User: Which surface of the target does this antibody Fv cover? The target is a BrnT family toxin from Rhodobacterales.

Target sequence: MRFSWDEAKREAVLAKHGIDFVDILPMFAGRLLVIPSHRDEPRWLAIGMVDGLEYAVVFTRRGDELRLISARRAKRNERRHYHAHEP

Starting Fv: VH: QVQLVQSGPEVKKPGASVKVSCKASGYTLEYHYLSWVRQAPGQGLEWLGWIFPLLGLPNYAQKFQGRVTMTTDTSTSTASMELRSLRSDDTAVYYCARQVYPKEDDDDDDRGIWFDPWGQGTLVTVSS VL: DIQMTQSPVSLSASVGDRVTITCRASQSIFNNLNWYQQKPGRAPKLLIYYASKLHTGGPSRFSGRGSETEFSLTISSLQPEDFATYYCQQLWSTPYTFGQGTKLEIK

Here is the predicted structure of the unmutated complex.
């Protein structure tokens, strides 16, 4: 699986949320809860875990790549839903 | 118009496998979870699992783990469910169904999902 | 797995009647419950999602209530096309289990 992003957006997210897109990529190797994130564009919110913490990542598809748009810590209800879908 | 059109009925012997296909039109198959549900004659509905085609992420109900494989081919907008090691109690109508969500304008954490549309169903009969 | 129990299993009623079907979850599912209608030989059709929200284009005589573990579907004035089997389904956690169904028959 290949990823891309806007470098200026990566820097902005890191400054605002303390989250680097590069460091969040392992989330996609684990269990995900994926929800549509936008009415008019093909965007999704992925909820998953890195190092015992839950994150929420907005992404889209560009060609063969998943393009990361935003990342933050998951909200309380998002965490609740994620853990309710455990096997 | 959003539609799911399934392959025709199948008759199989115990121990065989069956593959049911589901062709999507009117929406982009890879953007939605697709669930598979079955209904034995005169019985209720049983969820087998789902797949998210964009990421190739299946989730199978424990009862079917190891016997079921769900796949998609986005070039033909077709999903498939294969059930192996068939038994007579696998006789059922098998449905595919698209999982749908409200769009993002709901800012609270509560998001409903539902199954719409359903395919027309595929009867699989397993008998010796 | 979350068990969904519907009541009654079957019901006879006349056109114009008000009927209520109930569904109980073995644990809290909050509002993550849907109602489907199924006619013989046909696939299920969504009526109500998120416990109480009517699917777009659905008849206004259908309404859903409840939360947590106790839910109901009410049809305020039965029409001939409403005689069918009704299923609830929880979508809080996988497997997405269904109730056993309620068959609504013409009296």
């Amino acid at each position: 699986m290949r990823f891309s992003w806007d470098e200026a957006k990566r820097e902005a997210v890191l400054a605002k949320h303390g989250i680097d897109f590069v460091d969040i990529l392992p989330m996609f190797a684990g269990r995900l809860l994926v929800i549509p994130s936008h009415r008019d564009e093909p965007r999704w919110l992925a909820i998953g875990m890195v190092d015992g913490l839950e994150y929420a990542v907005v992404f889209t598809r560009r060609g063969d790549e998943l393009r990361l748009i935003s990342a933050r810590r998951a909200k309380r209800n998002e965490r609740r839903h994620y853990h309710a879908h455990e096997p | 118009q959003v539609q799911l059109v399934q392959s025709g009925p199948e008759v199989k012997k115990p121990g065989a496998s069956v593959k049911v296909s589901c062709k999507a039109s009117g929406y982009t198959l890879e953007y939605h979870y697709l669930s598979w549900v079955r209904q034995a004659p005169g019985q209720g509905l049983e969820w087998l699992g789902w797949i998210f085609p964009l990421l190739g992420l299946p989730n199978y109900a424990q009862k079917f783990q190891g016997r079921v494989t769900m796949t998609t081919d986005t070039s033909t907008s077709t999903a498939s469910m294969e059930l192996r090691s068939l038994r007579s109690d696998d006789t059922a109508v098998y449905y595919c169904a698209r999982q749908v969500y409200p769009k993002e304008d709901d800012d609270d954490d509560d998001r409903g999902i539902w199954f719409d549309p359903w395919g027309q169903g595929t009867l699989v009969t397993v008998s010796s | 797995d979350i068990q969904m129990t519907q009541s009654p299993v079957s019901l006879s009623a006349s056109v114009g009647d008000r009927v209520t079907i109930t569904c109980r979850a073995s644990q809290s599912i909050f509002n993550n419950l849907n109602w489907y209608q199924q006619k013989p030989g046909r696939a299920p059709k969504l009526l109500i999602y998120y416990a109480s929200k009517l699917h777009t284009g659905g008849p206004s005589r259908f309404s859903g209530r409840g939360s947590e573990t106790e839910f109901s579907l009410t049809i305020s004035s039965l029409q001939p096309e409403d005689f069918a089997t009704y299923y609830c389904q929880q979508l809080w956690s996988t497997p997405y289990t269904f109730g056993q169904g309620t068959k609504l028959e013409i009296k």

Reply: It covers a patch of beta strands with exposed hydrophobic side chains, along with a more polar helical region. All structures and binding outcomes here are computed predictions, not measurements.

Binder residues carry H: or L: for the heavy or light chain, and target residues have no prefix. Numbering is sequential along each chain. Heavy-chain loops lie over Val34, Pro36, Trp44 and Arg61 on the strands, while the light chain meets Arg80, His81, Ala84 and His85 on the helical side.

User: I'm worried H:E104I might wreck binding. Should I be?

Reply: No, it is predicted to enhance it. In CDR-H3, H:Glu104 only grazes Arg39, whereas isoleucine rests against Pro36 and Ser37. A nonpolar side chain probably suits the proline ring better. This candidate becomes the incumbent, the best design so far, on which the next mutations are made.

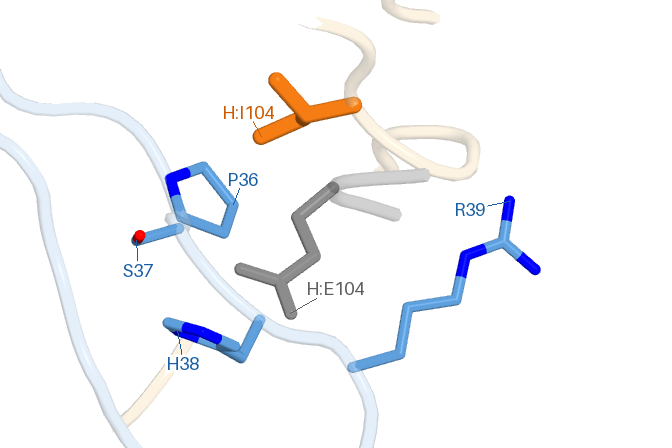
H:E104I beside Pro36, Ser37, His38 and Arg39, with the old side chain gray, the new one orange and target residues blue. The close-ups each come from a single predicted structure, whose polar contacts are dashed; the discussion ignores those that don't recur across predictions.

User: Is binding better after H:L55F, H:Y101R and H:P102V, or not?

Reply: It's predicted to be far worse, so the incumbent stays. H:Leu55 normally contacts Leu66, H:Tyr101 covers Ile35 and Pro36, and H:Pro102 has no stable partner. The candidate yields no reliable complex. Putting a charge against that hydrophobic patch may hurt, but no single mutation can be blamed.

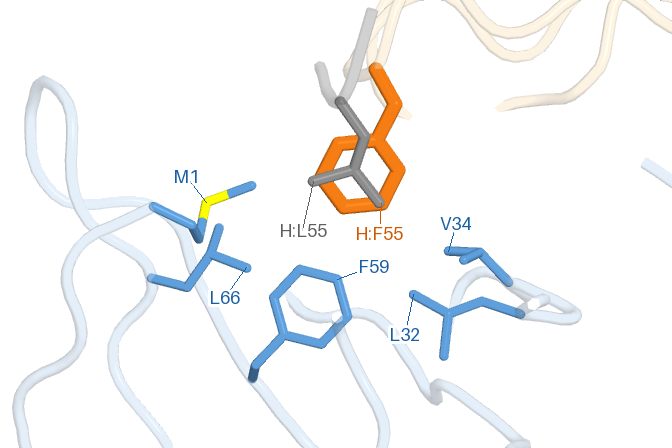
H:L55F with Met1, Leu32, Val34, Phe59 and Leu66.

User: Could H:Y31W boost affinity for the target?

Reply: No, predicted binding drops sharply, and the mutation is discarded. H:Tyr31 in CDR-H1 lies against Pro42 and Trp44, with a backbone hydrogen bond to the latter. With tryptophan, the binder cannot be placed confidently, so there are no new contacts to explain the drop.

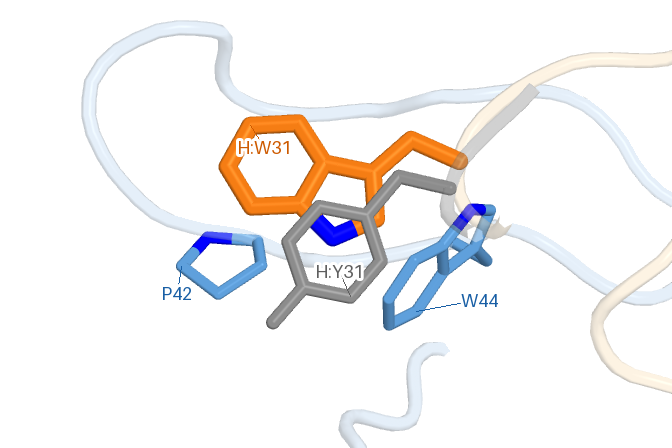
H:Y31W with Pro42 and Trp44.

User: If the L:N32Q variant were made, would it lose grip on the target?

Reply: No, its modelled grip stays about the same. L:Asn32 in CDR-L1 makes no consistent contact, and the longer glutamine only brushes His81. The incumbent keeps asparagine.

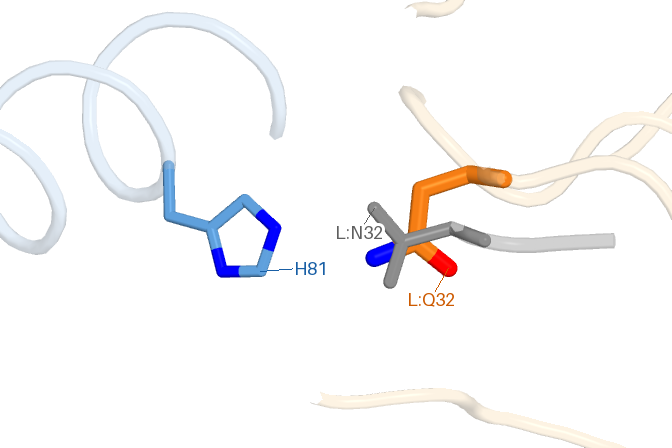
L:N32Q beside His81.

User: Should I worry that H:W50F, H:R111L and L:W92I might wreck binding?

Reply: Yes, binding is predicted to worsen greatly, and none is kept. In the incumbent, L:Trp92 of CDR-L3 spreads over Arg80, His81 and Ala84 and has a backbone hydrogen bond to His85. H:Trp50 skims His85, and H:Arg111 now has no steady partner. No dependable binding geometry emerges for the candidate. Losing the broad light-chain ring is a plausible cause, though it isn't tested alone.

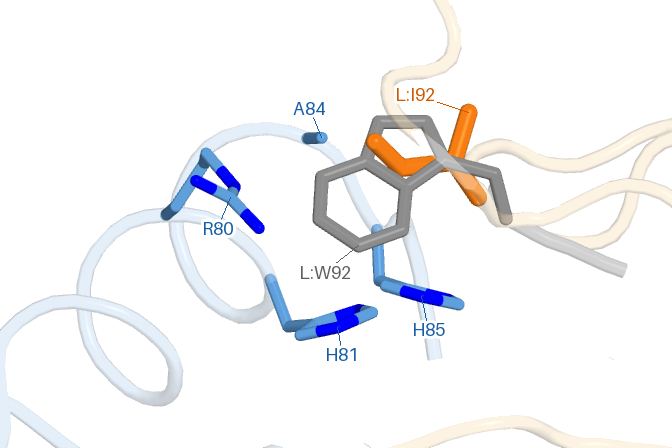
L:W92I with Arg80, His81, Ala84 and His85.

User: Is binding better after H:D107E, H:D109G and H:R111F, or not?

Reply: Better, by the prediction, and all three CDR-H3 mutations join the incumbent. Unlike the arginine, H:Phe111 settles against Ile35 and His81. H:Gly109 gives up the aspartate's hydrogen bond to Asn77 and lightly touches Lys75, Asn77 and Glu78. H:Glu107 just reaches Lys75, and H:Asp106 gains a backbone hydrogen bond to that lysine. Aromatic packing and less negative charge near Glu78 may both help, but their shares can't be separated.

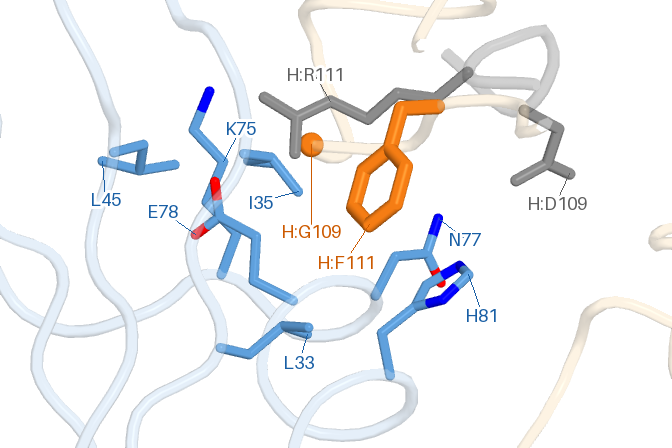
H:R111F and H:D109G with target residues including Ile35, Lys75, Asn77, Glu78 and His81.

User: Could H:H32Y boost affinity?

Reply: Yes, it is expected to, and it is carried forward. H:His32 has no lasting contact, while tyrosine lies against Pro36 and His38. Its neighbors gain too: H:Tyr31 adds packing and a backbone hydrogen bond with His38, and H:Tyr33 reaches Pro36. The larger ring seems to seat CDR-H1 better, outweighing a lost contact between H:Leu55 and Leu66.

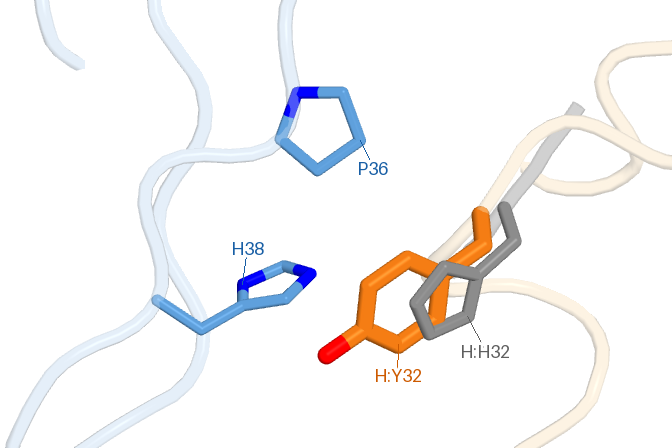
H:H32Y with Pro36 and His38.

User: If a variant with H:V100G, H:K103I and L:N32Q were made, would it lose grip?

Reply: No, its predicted grip tightens, making it the incumbent. H:Lys103 sits near the likewise positive Arg39, and isoleucine removes that pairing without making a steady contact itself. L:Gln32 packs against His81, which asparagine only grazes at this stage. Neither residue at H:100 engages the target. Since L:N32Q alone was neutral earlier, relief of repulsion is an appealing explanation, but an unproven one.

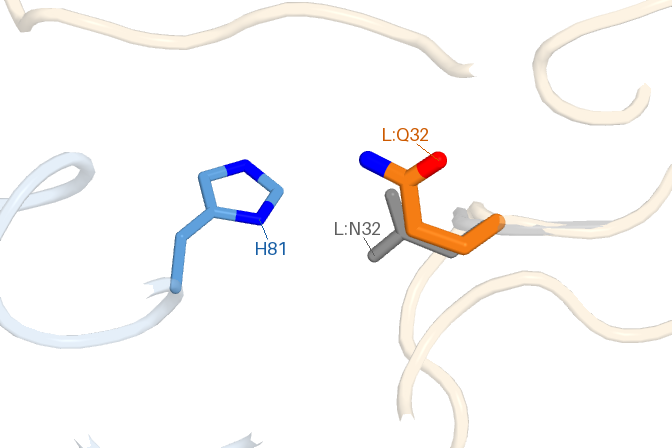
L:N32Q with the target's His81.

User: I'm worried about H:Y33V, H:F52I and L:F30E. Should I be?

Reply: Yes, computed binding is much worse, and the incumbent stands. H:Tyr33 hydrogen-bonds to the Val34 backbone and contacts Val34 and Pro36. H:Phe52 sits against Val34 and Trp44, and L:Phe30 against Arg80. The candidate has no trustworthy placement, perhaps because removing these rings together strips away too much packing surface.

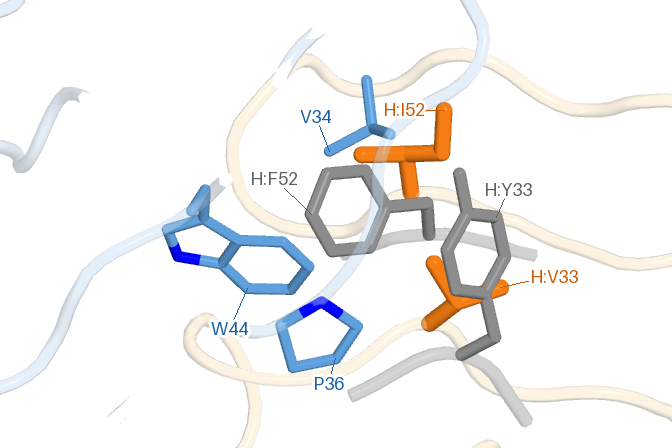
H:Y33V and H:F52I with Val34, Pro36 and Trp44.

User: Is binding better after H:I113N, or not?

Reply: No, it's far worse in the prediction, and the candidate is dropped. H:Ile113 merely brushes His85 and asparagine makes no stable contact, which hardly explains so large a fall. Elsewhere, however, H:Asp106 loses its backbone hydrogen bond to Lys75, H:Asp108 its backbone pairing with Asn77, and H:Asp110 its packing against Asn77. The isoleucine may support the shape of CDR-H3.

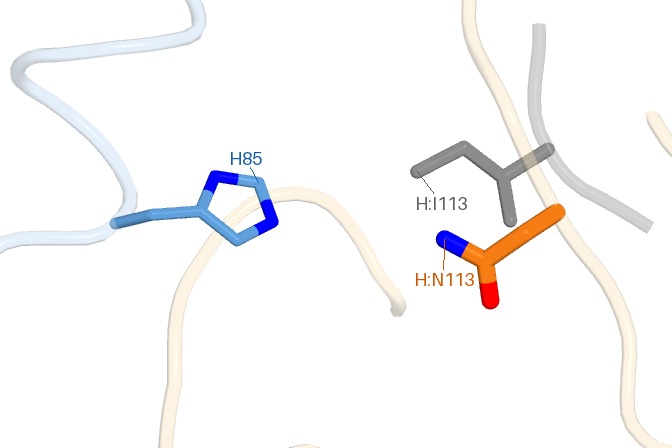
H:I113N near His85.

User: Could H:L54I, H:E107D and H:I113T boost affinity?

Reply: No, they greatly reduce predicted binding and are not kept. H:Ile54 retains leucine's contacts with Trp44 and Arg61 but misses Phe59, and H:Thr113 no longer touches His85. H:Glu30 loses its salt bridge to Arg61, while H:Asp108 loses its bridge to Arg76 and its backbone pairing with Asn77. There are gains, including H:Asp107 salt bridges to Arg72 and Lys75, but they apparently don't compensate. New salt bridges do not guarantee a better design.

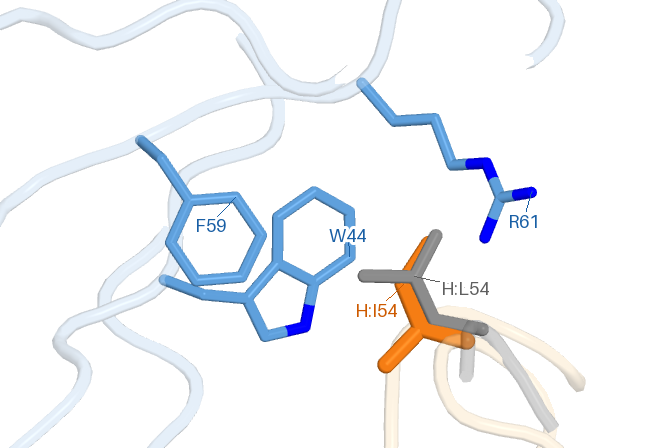
H:L54I with Trp44, Phe59 and Arg61.

User: If H:Y31W were made on the present incumbent, would it lose grip?

Reply: No, its computed grip is about level, so tyrosine stays. Tryptophan keeps the packing against His38, Pro42 and Trp44 and the backbone hydrogen bonds to His38 and Trp44. The same mutation fared very badly earlier, which suggests that the mutations adopted since make the interface more tolerant here.

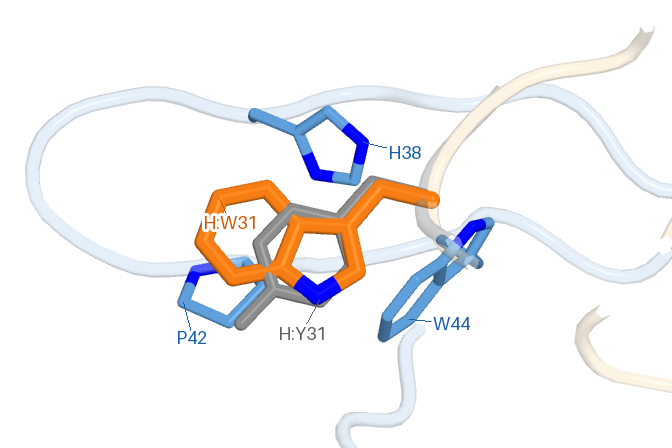
H:Y31W with His38, Pro42 and Trp44.

User: Should I fear for binding with H:G56N, L:F30Y and L:W92L?

Reply: Yes, it is predicted to fall steeply, leaving the incumbent in place. Position H:56 stays out of steady contact, and L:Tyr30 meets Arg80 as phenylalanine does. L:Leu92 keeps Ala84 but loses tryptophan's contacts with Arg80 and His81. That again suggests the helix favors a broad ring, although the other mutations may contribute.

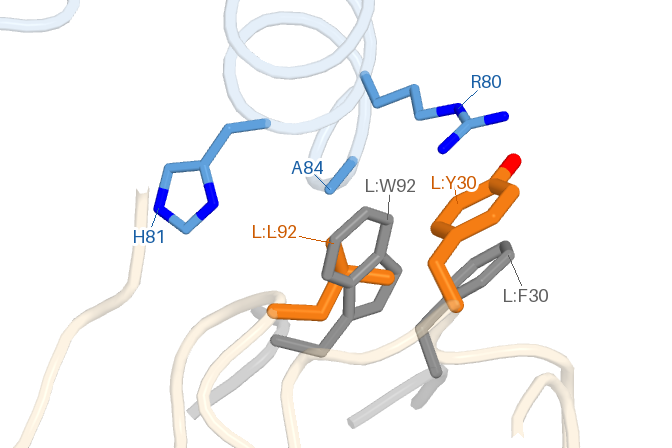
L:W92L and L:F30Y with Arg80, His81 and Ala84.

User: Is binding better after H:G109S, or not?

Reply: It's modelled as much worse, so glycine stays. Serine packs against Lys75 and Glu78, which glycine only skims, and H:Ile104 gains contacts with Ile35 and Ser37. But H:Asp108 loses its Arg76 salt bridge and Asn77 backbone pairing, and H:Asp110 loses its hydrogen bond to His81. Glycine probably allows a close approach or backbone shape that positions both neighbors.

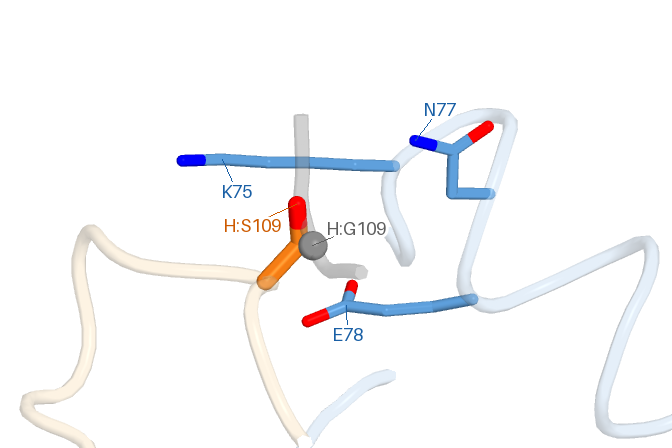
H:G109S with Lys75, Asn77 and Glu78.

User: Could H:Y31G, H:D108E and L:Y96D boost affinity?

Reply: No, they are expected to reduce it, and the incumbent holds. H:Gly31 keeps only the backbone hydrogen bond to Trp44. H:Glu108 retains a backbone hydrogen bond to Asn77 but loses the backbone-to-backbone pairing and the Arg76 salt bridge, despite its unchanged charge. L:Asp96 loses tyrosine's hydrogen bond to His85. New contacts from H:Trp50 to His85 and from L:Ser93 to the Ala84 backbone seem insufficient, and any of the three mutations could be responsible.

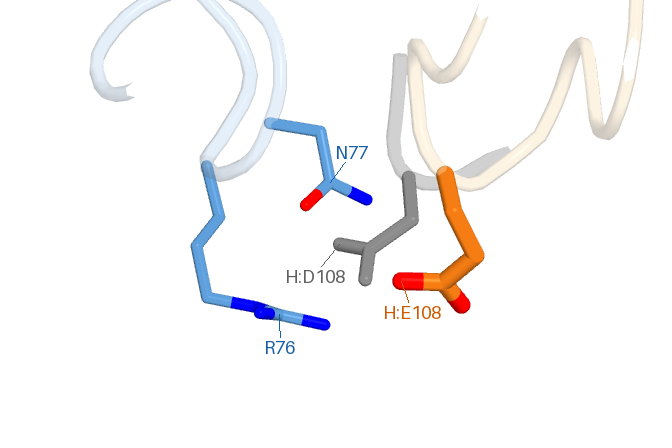
H:D108E with Arg76 and Asn77.

User: Which design is best overall?

Reply: The incumbent carrying H:H32Y, H:V100G, H:K103I, H:E104I, H:D107E, H:D109G, H:R111F and L:N32Q. It is predicted to bind far better than the starting Fv.

Final sequence: VH: QVQLVQSGPEVKKPGASVKVSCKASGYTLEYYYLSWVRQAPGQGLEWLGWIFPLLGLPNYAQKFQGRVTMTTDTSTSTASMELRSLRSDDTAVYYCARQGYPIIDDEDGDFGIWFDPWGQGTLVTVSS VL: DIQMTQSPVSLSASVGDRVTITCRASQSIFNQLNWYQQKPGRAPKLLIYYASKLHTGGPSRFSGRGSETEFSLTISSLQPEDFATYYCQQLWSTPYTFGQGTKLEIK

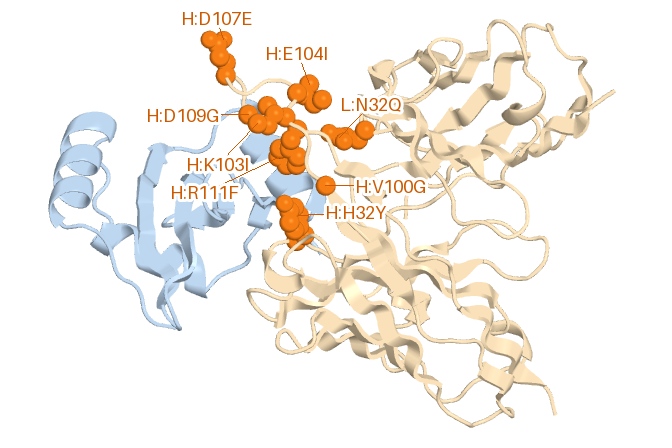
The whole final complex, with the target pale blue, the binder pale orange and side chains that differ from the start as orange spheres.

User: So what does this target want from a binder?

Reply: On the strands, the predictions favor aromatic and hydrophobic cover. Tyrosines at H:31, H:32, H:33 and H:101, together with H:Phe52, cover the surface around Val34, Pro36, His38 and Trp44, and isoleucine beats glutamate at H:104. H:Leu54 reaches Phe59, H:Leu55 meets Leu66, and H:Glu30 pairs with Arg61.

On the helical side, they favor H:Phe111 between Ile35 and His81, L:Phe30 on Arg80, the broad L:Trp92 across Arg80, His81 and Ala84, and L:Tyr96 hydrogen-bonded to His85. They also favor well-placed polar contacts from H:Asp106, H:Asp108 and H:Asp110 to Lys75, Arg76, Asn77 and His81, apparently supported by H:Gly109 and H:Ile113.

The clearest things to avoid are serine at H:109 and asparagine at H:113, even though the residues they replace hardly touch the target. Less certainly, because those mutations come in groups, the predictions disfavor removing interface rings or placing a positive charge beside Arg39.